Substitutions in a minibinder against ribosomal RNA small subunit methyltransferase E

The target was ribosomal RNA small subunit methyltransferase E from Rickettsia conorii.

Target sequence: MKYNRIYINSRLAENSKIELASDHHVHYVKTVLRLKVNDGLRLFNGTDGEFLAQINDIGKNNLSVRLKEQLKKPYTKSTLTLAVAIIKQDKLMLAINMATQLGITKIIPLITRWCQFRSVNIERLTKCVIEATEQSERLTPPIIEKAITIQDYLKKNNNLMLYANEHEKEENSILRISSSLSNSDITIIVGPEGGFTNDELELLASYKNTKSISLGSNILRAETAAITAIAQVRLLGSHCEEIA

Starting binder sequence: GLSPEEIERRTRFLARVGIMFAKIFGSDLDLHDALADALAHAMGPHAEEVAARLKREVHEWIRAN

Backbone model:
């Protein structure tokens, strides 16, 4: 049986006592999880790893835990970036939740011609990825960057960039570039529901570090296309990891 | 070609993705079949076999949950 996990962006060490002063953490542990003194938890972050923890004291406005053994050591992974057009917030949060579970390390909200929305609530998206990280056995939440136009992003990004293109021939799947995937920092670019304009497609094609891919014959919603593309990159670029 | 062990490992990974999607998007079987086809597209010559397996596993999960 697995204990519930809480991301703590402060120092964690074996045999230390941690005070969780955040009203969010007290509410989550006491009211949502209904935990009591001596119940177990896992505390983690990307710097120190994951630790077994036991509730030492819990009251109206206070929560302390004592850290026991380290369960996972910190690790470093290559970057996998999702650059996704700003779709409706509930759909974007679903995509980001699933992307986090699939190992995305960075999220870039893109502004494109047919985006319905041109800004995001960074605080709300950050809470979403922390929650998804807590549910996914990962140690590090993805970084969410400020929204940027696709034109400006393409100028600054030198990574291999894959974009899902509904006009791409079905046989031009990600398999055609599989040899490029395993040792590269990769960006996956996904457009809004209305797709990319012809000008945007021409711009994408003008960069040597972009590759157009087909996700098959079916037309996918933006959040589904994002997750499909991420899964295919993970499948071909590294061994398949568990999705807990 | 891929070994049977590698096909199995990749199919298991893709099935977990399909089930993750089903947990979020519920019982629309046409949507999940389209997702299974799209996920399996990366399996090349094994795509049809893998897609069929993903569809069965996702449908069974949906019926059980």
């Amino acid at each position: 049986m697995k204990y519930n996990r809480i991301y703590i962006n402060s120092r964690l060490a074996e045999n230390s006592k941690i005070e969780l002063a955040s009203d969010h953490h007290v509410h989550y542990v006491k009211t949502v999880l209904r935990l009591k003194v001596n119940d177990g938890l896992r505390l983690f972050n990307g710097t120190d790893g994951e630790f077994l923890a036991q509730i030492n004291d819990i009251g109206k406005n206070n929560l302390s835990v004592r850290l026991k053994e380290q369960l996972k050591k910190p690790y470093t992974k290559s970057t996998l970036t999702l650059a996704v057009a700003i779709i409706k917030q509930d759909k974007l949060m679903l995509a980001i939740n699933m992307a986090t579970q699939l190992g995305i390390t960075k999220i870039i909200p893109l502004i494109t011609r047919w985006c319905q929305f041109r800004s995001v609530n960074i605080e709300r998206l950050t809470k979403c990825v922390i929650e998804a990280t807590e549910q996914s056995e990962r140690l590090t939440p993805p970084i969410i960057e400020k929204a940027i136009t696709i034109q400006d992003y393409l100028k600054k990004n030198n990574n291999l960039m894959l974009y899902a293109n509904e006009h791409e021939k079905e046989e031009n799947s990600i398999l055609r570039i599989s040899s490029s995937l395993s040792n590269s920092d990769i960006t996956i670019i996904v457009g809004p529901e209305g797709g990319f304009t012809n000008d945007e497609l021409e711009l994408l094609a003008s960069y040597k570090n972009t590759k157009s891919i087909s996700l098959g014959s079916n037309i996918l919603r933006a959040e589904t296309a994002a997750i499909t593309a991420i899964a295919q990159v993970r499948l071909l670029g590294s061994h398949c990891e568990e999705i807990a | 070609g891929l070994s049977p062990e590698e096909i199995e490992r990749r199919t298991r990974f893709l099935a977990r993705v399909g089930i993750m999607f089903a947990k979020i998007f519920g019982s629309d079987l046409d949507l999940h079949d389209a997702l299974a086809d799209a996920l399996a597209h990366a399996m090349g010559p094994h795509a049809e076999e893998v897609a069929a397996r993903l569809k069965r596993e996702v449908h069974e999960w949906i019926r059980a949950n």

Binding was never measured; every structure and outcome described here is a computed prediction.

The first variant changed the binder's leucine 14 to tyrosine in helix 1, and alanine 34 to leucine and leucine 39 to methionine in helix 2. On the target, Leu14 had touched Leu235, Ala34 had grazed Asn218 and Leu220, and Leu39 had rested against Thr228. Together, the substitutions probably left the modelled binder holding the target far less tightly. Tyr14 added the target's Ala231, Leu34 met Asn218 and Met39 kept Thr228, but other helix 1 contacts shifted. The new side chains may have crowded a close fit, though none could be blamed individually. The starting design remained the parent sequence, the best so far and the basis for further substitutions.

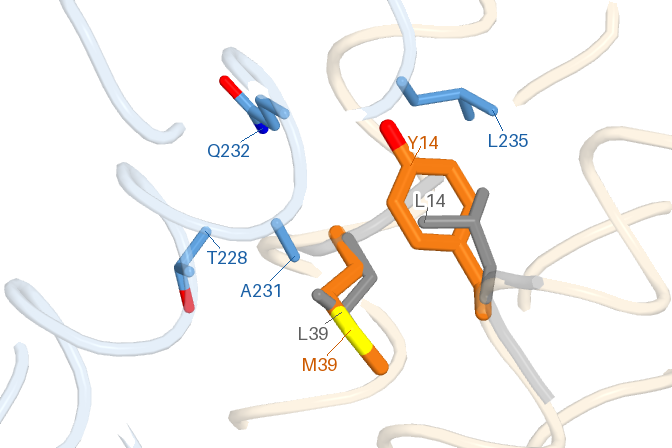
Leucine 39 to methionine and leucine 14 to tyrosine, with old side chains gray, new ones orange, and target residues Thr228, Ala231, Gln232 and Leu235 blue. Here and below, any dashes link polar atoms that lie close in one sampled model; the discussion ignores those that don't recur across predictions.

Next came histidine 32 to asparagine, at a helix 2 position with no steady target contact. As a variant of the parent sequence, this was predicted to be a weaker binder, and it was dropped. The binder shifted, bringing Asn32 just within reach of the target's Leu215, Leu220 and Thr228, while binder Phe13 lost target Leu235 and binder Phe21 lost target Met98. Losing this hydrophobic packing plausibly outweighed the new contacts.

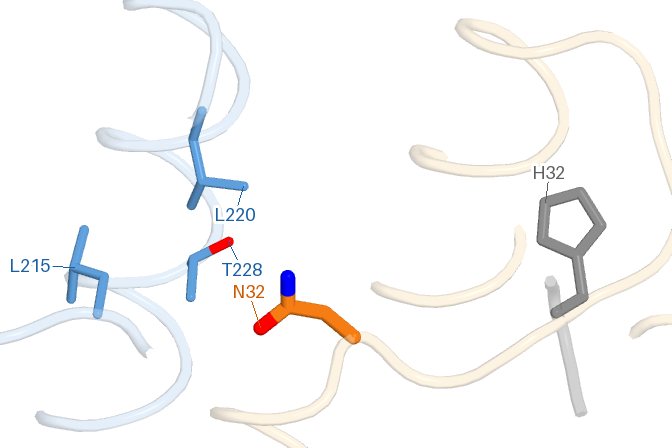
Histidine 32 to asparagine near target Leu215, Leu220 and Thr228, with the old binder laid onto the new pose.

The third variant combined phenylalanine 25 to leucine, histidine 41 to lysine and glycine 44 to methionine. Phe25, in helix 1, had lain against the target's Leu94 and Met98. His41, in helix 2, had hydrogen-bonded to the backbone of target Glu170 and touched Ser173, Leu215 and Gly216, while the loop residue Gly44 had skimmed target Leu175. By the model's reckoning, this variant was a weaker binder than the parent sequence, which stayed in place. Leu25 kept both partners, Lys41 formed a salt bridge with Glu170 but lost the backbone bond, and Met44 lay against Leu175. Helix 1 also lost contacts with target Ala231, a possible cost that could not be traced to any one substitution.

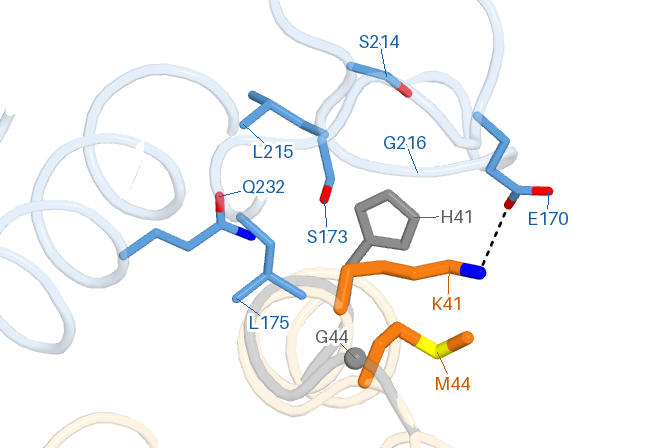
Histidine 41 to lysine and glycine 44 to methionine, with target Glu170, Leu175 and Gly216.

Phenylalanine 13 to tyrosine altered a helix 1 ring that had touched the target's Ala231, Arg234, Leu235, Cys240 and Ile243. Versus the parent sequence, this variant was predicted to be the stronger binder, and it became the new parent. Tyr13 retained only Ala231, Leu235 and Ile243. A hydroxyl might suit a partly exposed site, but the contacts did not explain the gain.

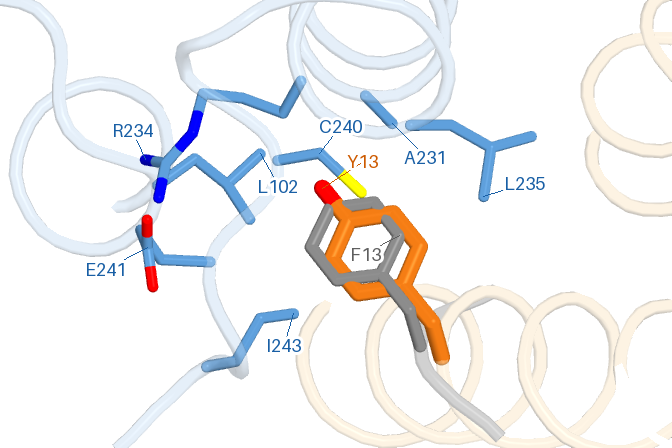
Phenylalanine 13 to tyrosine, with target Ala231, Arg234, Leu235 and Ile243.

Histidine 41 to arginine replaced the ring lying among the target's loop residues Glu170, Ser173, Leu215 and Gly216. Relative to the parent sequence, the substitution seemed to favor complex formation slightly in the prediction, and it was carried forward. Arg41 preserved the bond to the Glu170 backbone and the contacts with Leu215 and Gly216. Keeping that bond may have made the exchange tolerable, though the small gain had no clear cause.

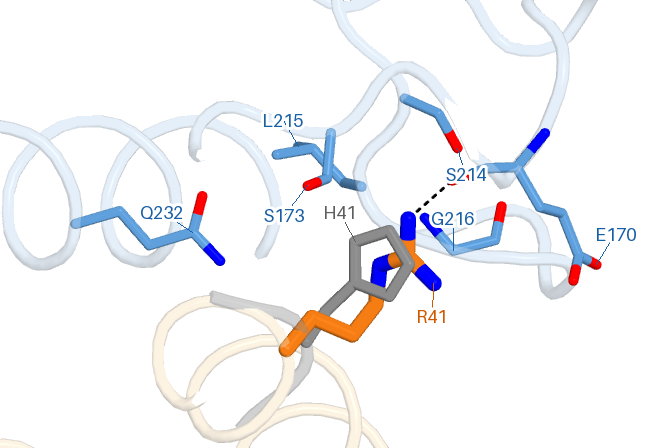
Histidine 41 to arginine, with target Glu170, Leu215 and Gly216.

The sixth variant changed methionine 20 to glutamine, arginine 41 to leucine and tryptophan 61 to phenylalanine. Met20, in helix 1, had touched the target's Met98 and Gln101, Arg41 had bonded to target Glu170, and Trp61, in helix 3, had no lasting target contact. The variant was computed to be about as good a binder of the target as the parent sequence, and was not adopted. Gln20 kept Met98, reached target Ile243 and hydrogen-bonded to Gln101. Leu41 touched target Glu170 and Leu215 without the backbone bond, and Phe61 stayed out of the interface. Gains and losses may have cancelled.

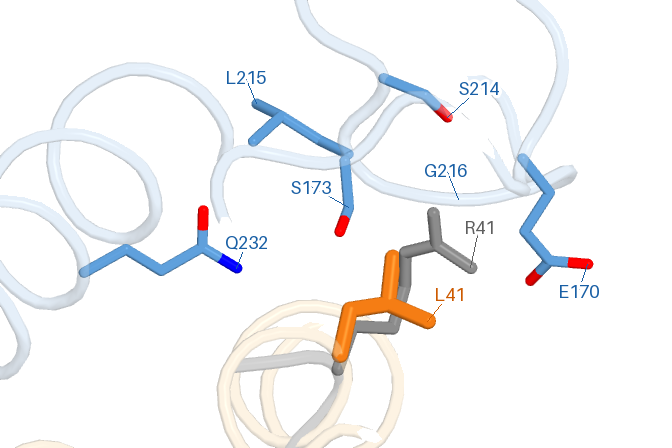
Arginine 41 to leucine, with target Glu170, Ser173 and Leu215.

Valine 17 to phenylalanine changed a helix 1 residue that had sat against the target's Ala231. The prediction had the binder gripping the target far less tightly, so valine stayed. The binder could not be placed reliably, leaving no new contacts to interpret. A likely explanation is that the space facing Ala231 was too shallow for an aromatic ring.

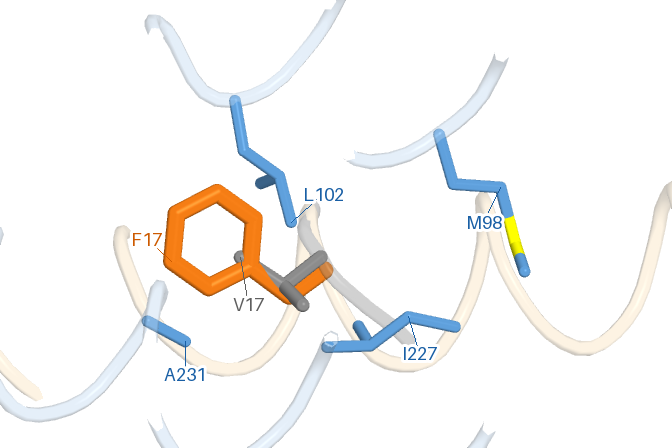
Valine 17 to phenylalanine, with target Met98, Leu102, Ile227 and Ala231.

Arginine 10 to lysine, isoleucine 24 to valine and arginine 41 to phenylalanine came together. In helix 1, Arg10 had touched target Leu235, and Ile24 target Leu94 and Met98; Arg41 had held the backbone of target Glu170. As a variant of the parent sequence, this was a far weaker binder in the model, and it was discarded. Lys10 hydrogen-bonded to the Leu235 backbone, Val24 kept its partners, and Phe41 spread across the target loops without the Glu170 bond. Binder Ala38 and Leu39 both lost target Thr228, so helix 2 may have been displaced, though the responsible substitution was not isolated.

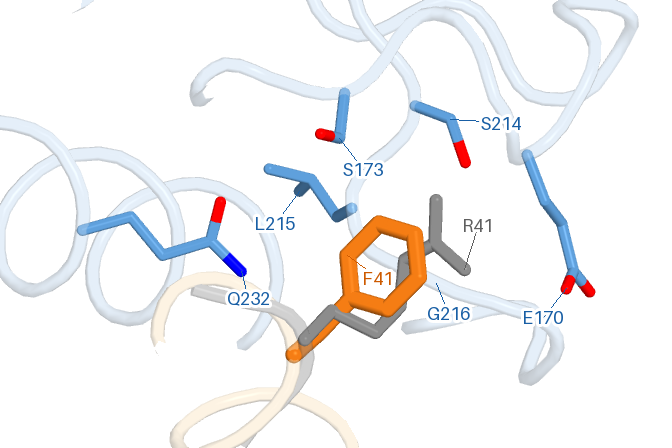
Arginine 41 to phenylalanine, with target Glu170, Ser173, Ser214, Leu215 and Gly216.

Phenylalanine 25 to tyrosine added a hydroxyl to a ring that by then touched the target's Leu94, Ala95, Met98 and Glu223. By the model's reckoning, this was a far weaker binder than the parent sequence, which was retained. Tyr25 hydrogen-bonded to Glu223 and kept Leu94, but lost Ala95 and Met98. The polar bond probably did not repay the loss of hydrophobic packing.

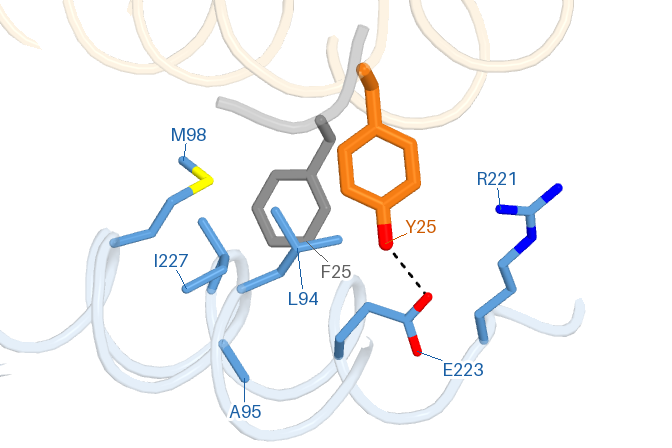
Phenylalanine 25 to tyrosine, with target Leu94, Ala95, Met98 and Glu223.

The tenth variant changed leucine 31 to glutamate, histidine 32 to asparagine and arginine 41 back to histidine, all in helix 2. Leu31 had only brushed the target's Arg221 and Thr224, His32 had no steady partner, and Arg41 had contacted target Glu170, Leu215 and Gly216. Versus the parent sequence, this was expected to be the stronger binder, and all three substitutions were kept. Glu31 formed a salt bridge with Arg221, despite the like charge of target Glu223 nearby. Asn32 made no lasting target contact, and His41 kept the backbone bond while regaining target Ser173. The salt bridge was a plausible contributor, since Asn32 alone had fared worse and His41 had slightly trailed arginine, but Glu31 was never tested alone.

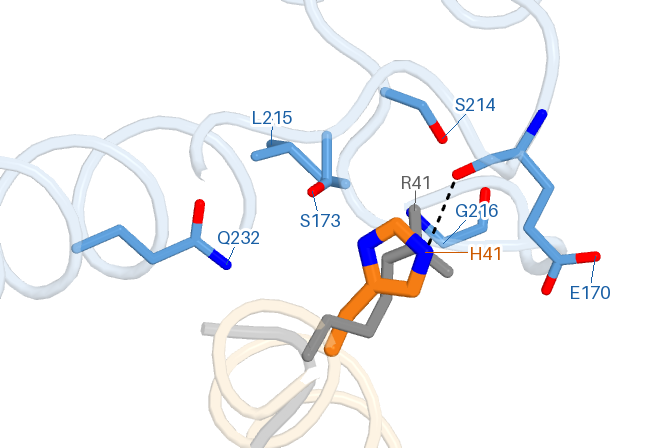
Arginine 41 to histidine, with target Glu170, Ser173, Leu215 and Gly216.

Next were tyrosine 13 to tryptophan, valine 17 to tyrosine and histidine 41 to tyrosine. On the target, Tyr13 had touched Ala231, Leu235 and Ile243, Val17 had faced Ala231, and His41 had lain among the loops at Glu170 and Leu215. Relative to the parent sequence, the combination seemed to disfavor the modelled complex greatly, and it was set aside. Trp13 hydrogen-bonded to the backbone of target Cys240 and Tyr41 kept the Glu170 bond, but Tyr17 left Ala231 for target Leu102. Crowding at position 17 would fit the earlier phenylalanine result, although the other substitutions could have contributed.

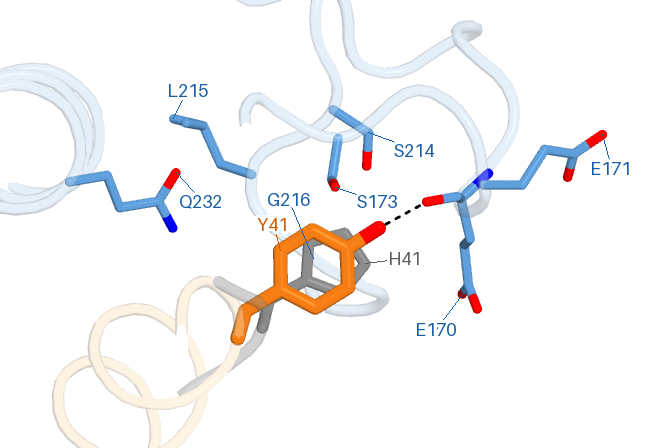
Histidine 41 to tyrosine, with target Glu170, Ser173, Leu215 and Gly216.

Leucine 35 to serine replaced a helix 2 side chain that had leaned on the target's Thr224 and Ile227. The variant was predicted to be a worse binder of the target than the parent sequence, so leucine remained. Ser35 scarcely reached Thr224, while binder Phe21 lost target Met98 and binder Phe25 lost target Leu94 and Ala95. Leucine probably both covered the target helix and supported those rings, which a small polar residue could not do.

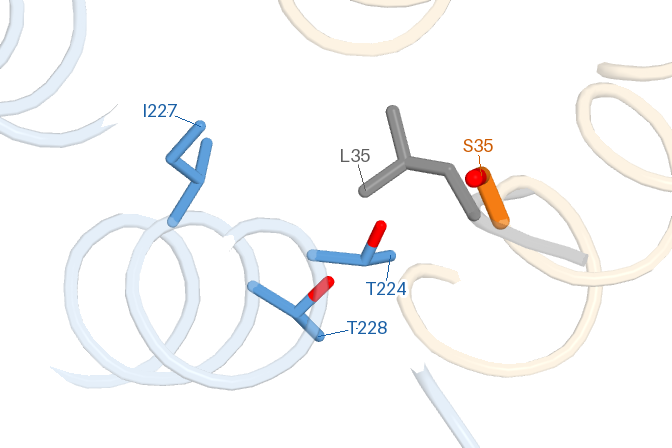
Leucine 35 to serine, with target Thr224, Ile227 and Thr228.

Phenylalanine 25 to tryptophan enlarged the ring lying among the target's Leu94, Ala95, Met98, Glu223 and Ile227. This probably left the modelled binder attached less tightly, and the parent sequence stood. Trp25 reached target Lys91 but lost Met98 and Ile227. Taken with the tyrosine and leucine variants, this suggested a hydrophobic site closely matched to phenylalanine.

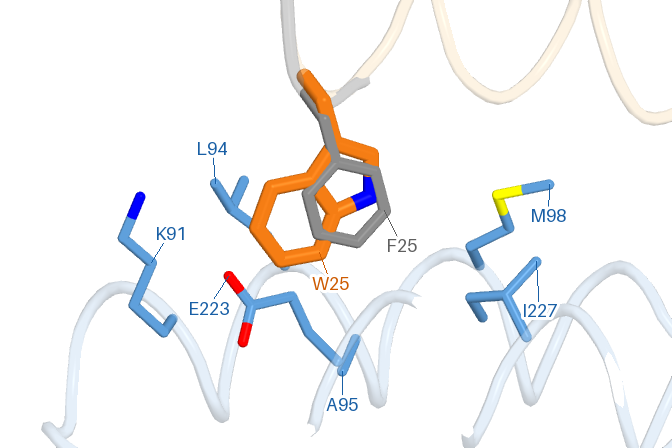
Phenylalanine 25 to tryptophan, with target Lys91, Leu94, Met98 and Ile227.

Another variant joined isoleucine 24 to valine, histidine 41 to glutamine and alanine 47 to asparagine. Ile24 had touched target Leu94 and Met98, His41 had bonded to target Glu170, and Ala47, in helix 3, had no steady partner. As a variant of the parent sequence, this was predicted to bind about equally well, and it was not kept. Val24 retained both contacts, Gln41 touched only target Leu215 and Gly216, and Asn47 stayed off the target. The Glu170 bond thus appeared dispensable here, perhaps offset by a new bond from binder Tyr13 to the backbone of target Ala231.

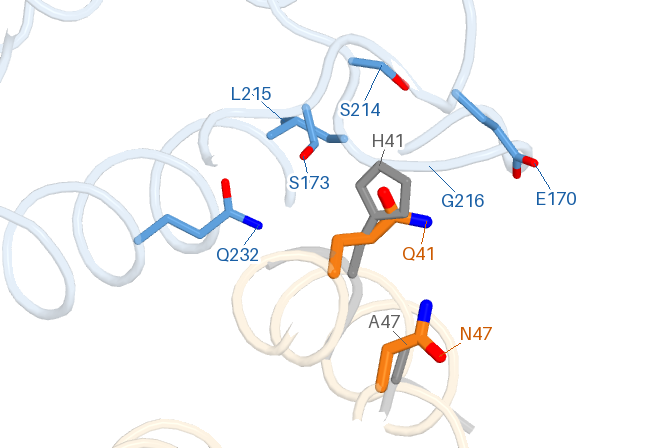
Histidine 41 to glutamine and alanine 47 to asparagine, with target Glu170, Leu215 and Gly216.

Alanine 42 to tyrosine changed a helix 2 residue that had rested against the target's Gln232. By the model's reckoning, this was a far weaker binder than the parent sequence, and alanine stayed. Tyr42 added the target's Ile174, Leu175, Leu235 and Leu236, while binder Phe25 lost target Ile227 and binder His41 lost target Ser173. The ring may have acted as a wedge, touching more residues while spoiling the surrounding fit.

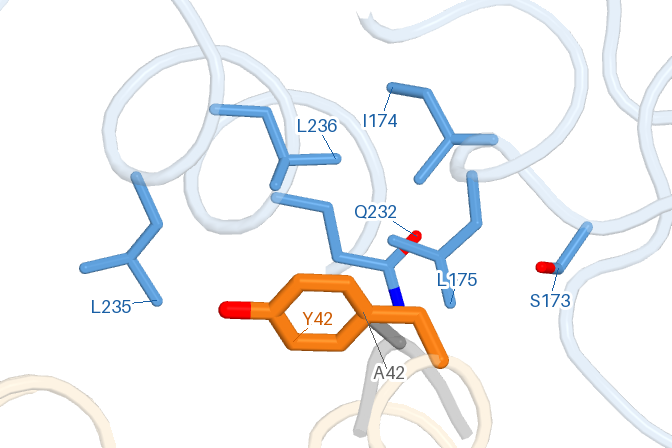
Alanine 42 to tyrosine, with target Ile174, Leu175, Gln232, Leu235 and Leu236.

The best design overall was the tenth variant, which had a confidently modelled interface and was predicted to bind far better than the start. It carried phenylalanine 13 to tyrosine, leucine 31 to glutamate and histidine 32 to asparagine, with position 41 restored to histidine.

Final binder sequence: GLSPEEIERRTRYLARVGIMFAKIFGSDLDENDALADALAHAMGPHAEEVAARLKREVHEWIRAN

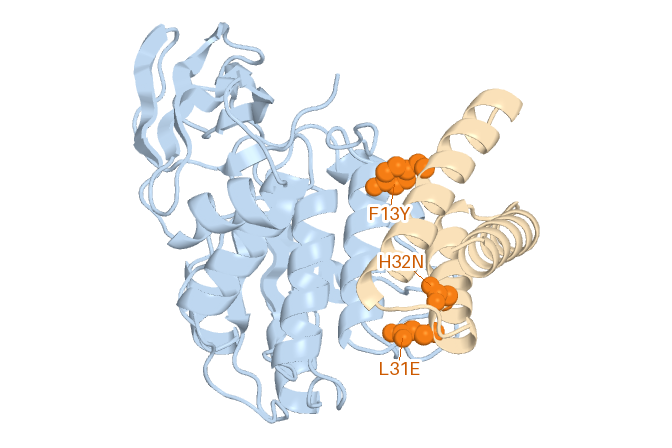
The whole final complex, with the target pale blue, the binder pale orange and side chains that differ from the start as orange spheres.

Against this target, the predictions favored a largely hydrophobic face built from the binder's first two helices. In helix 1, Arg10, Tyr13, Leu14 and Val17 covered the target around Ala231 and Leu235, while Met20, Phe21, Ile24 and Phe25 gathered around its Leu94, Met98 and Ile227. Tyrosine was preferred at 13, compact valine at 17 and phenylalanine at 25.

In helix 2, the favored design set Leu35, Ala38, Leu39 and a small Ala42 along the target helix from Thr224 to Gln232, with an acidic residue at 31 probably helping opposite target Arg221. Binder position 41 suited histidine or arginine, both able to bond to the backbone of target Glu170, although leucine and glutamine were tolerated in combinations. The predictions argued against aromatic rings at binder positions 17 and 42, tyrosine or tryptophan at 25, and serine at 35, and they often went against variants that gained a contact while disturbing the existing packing.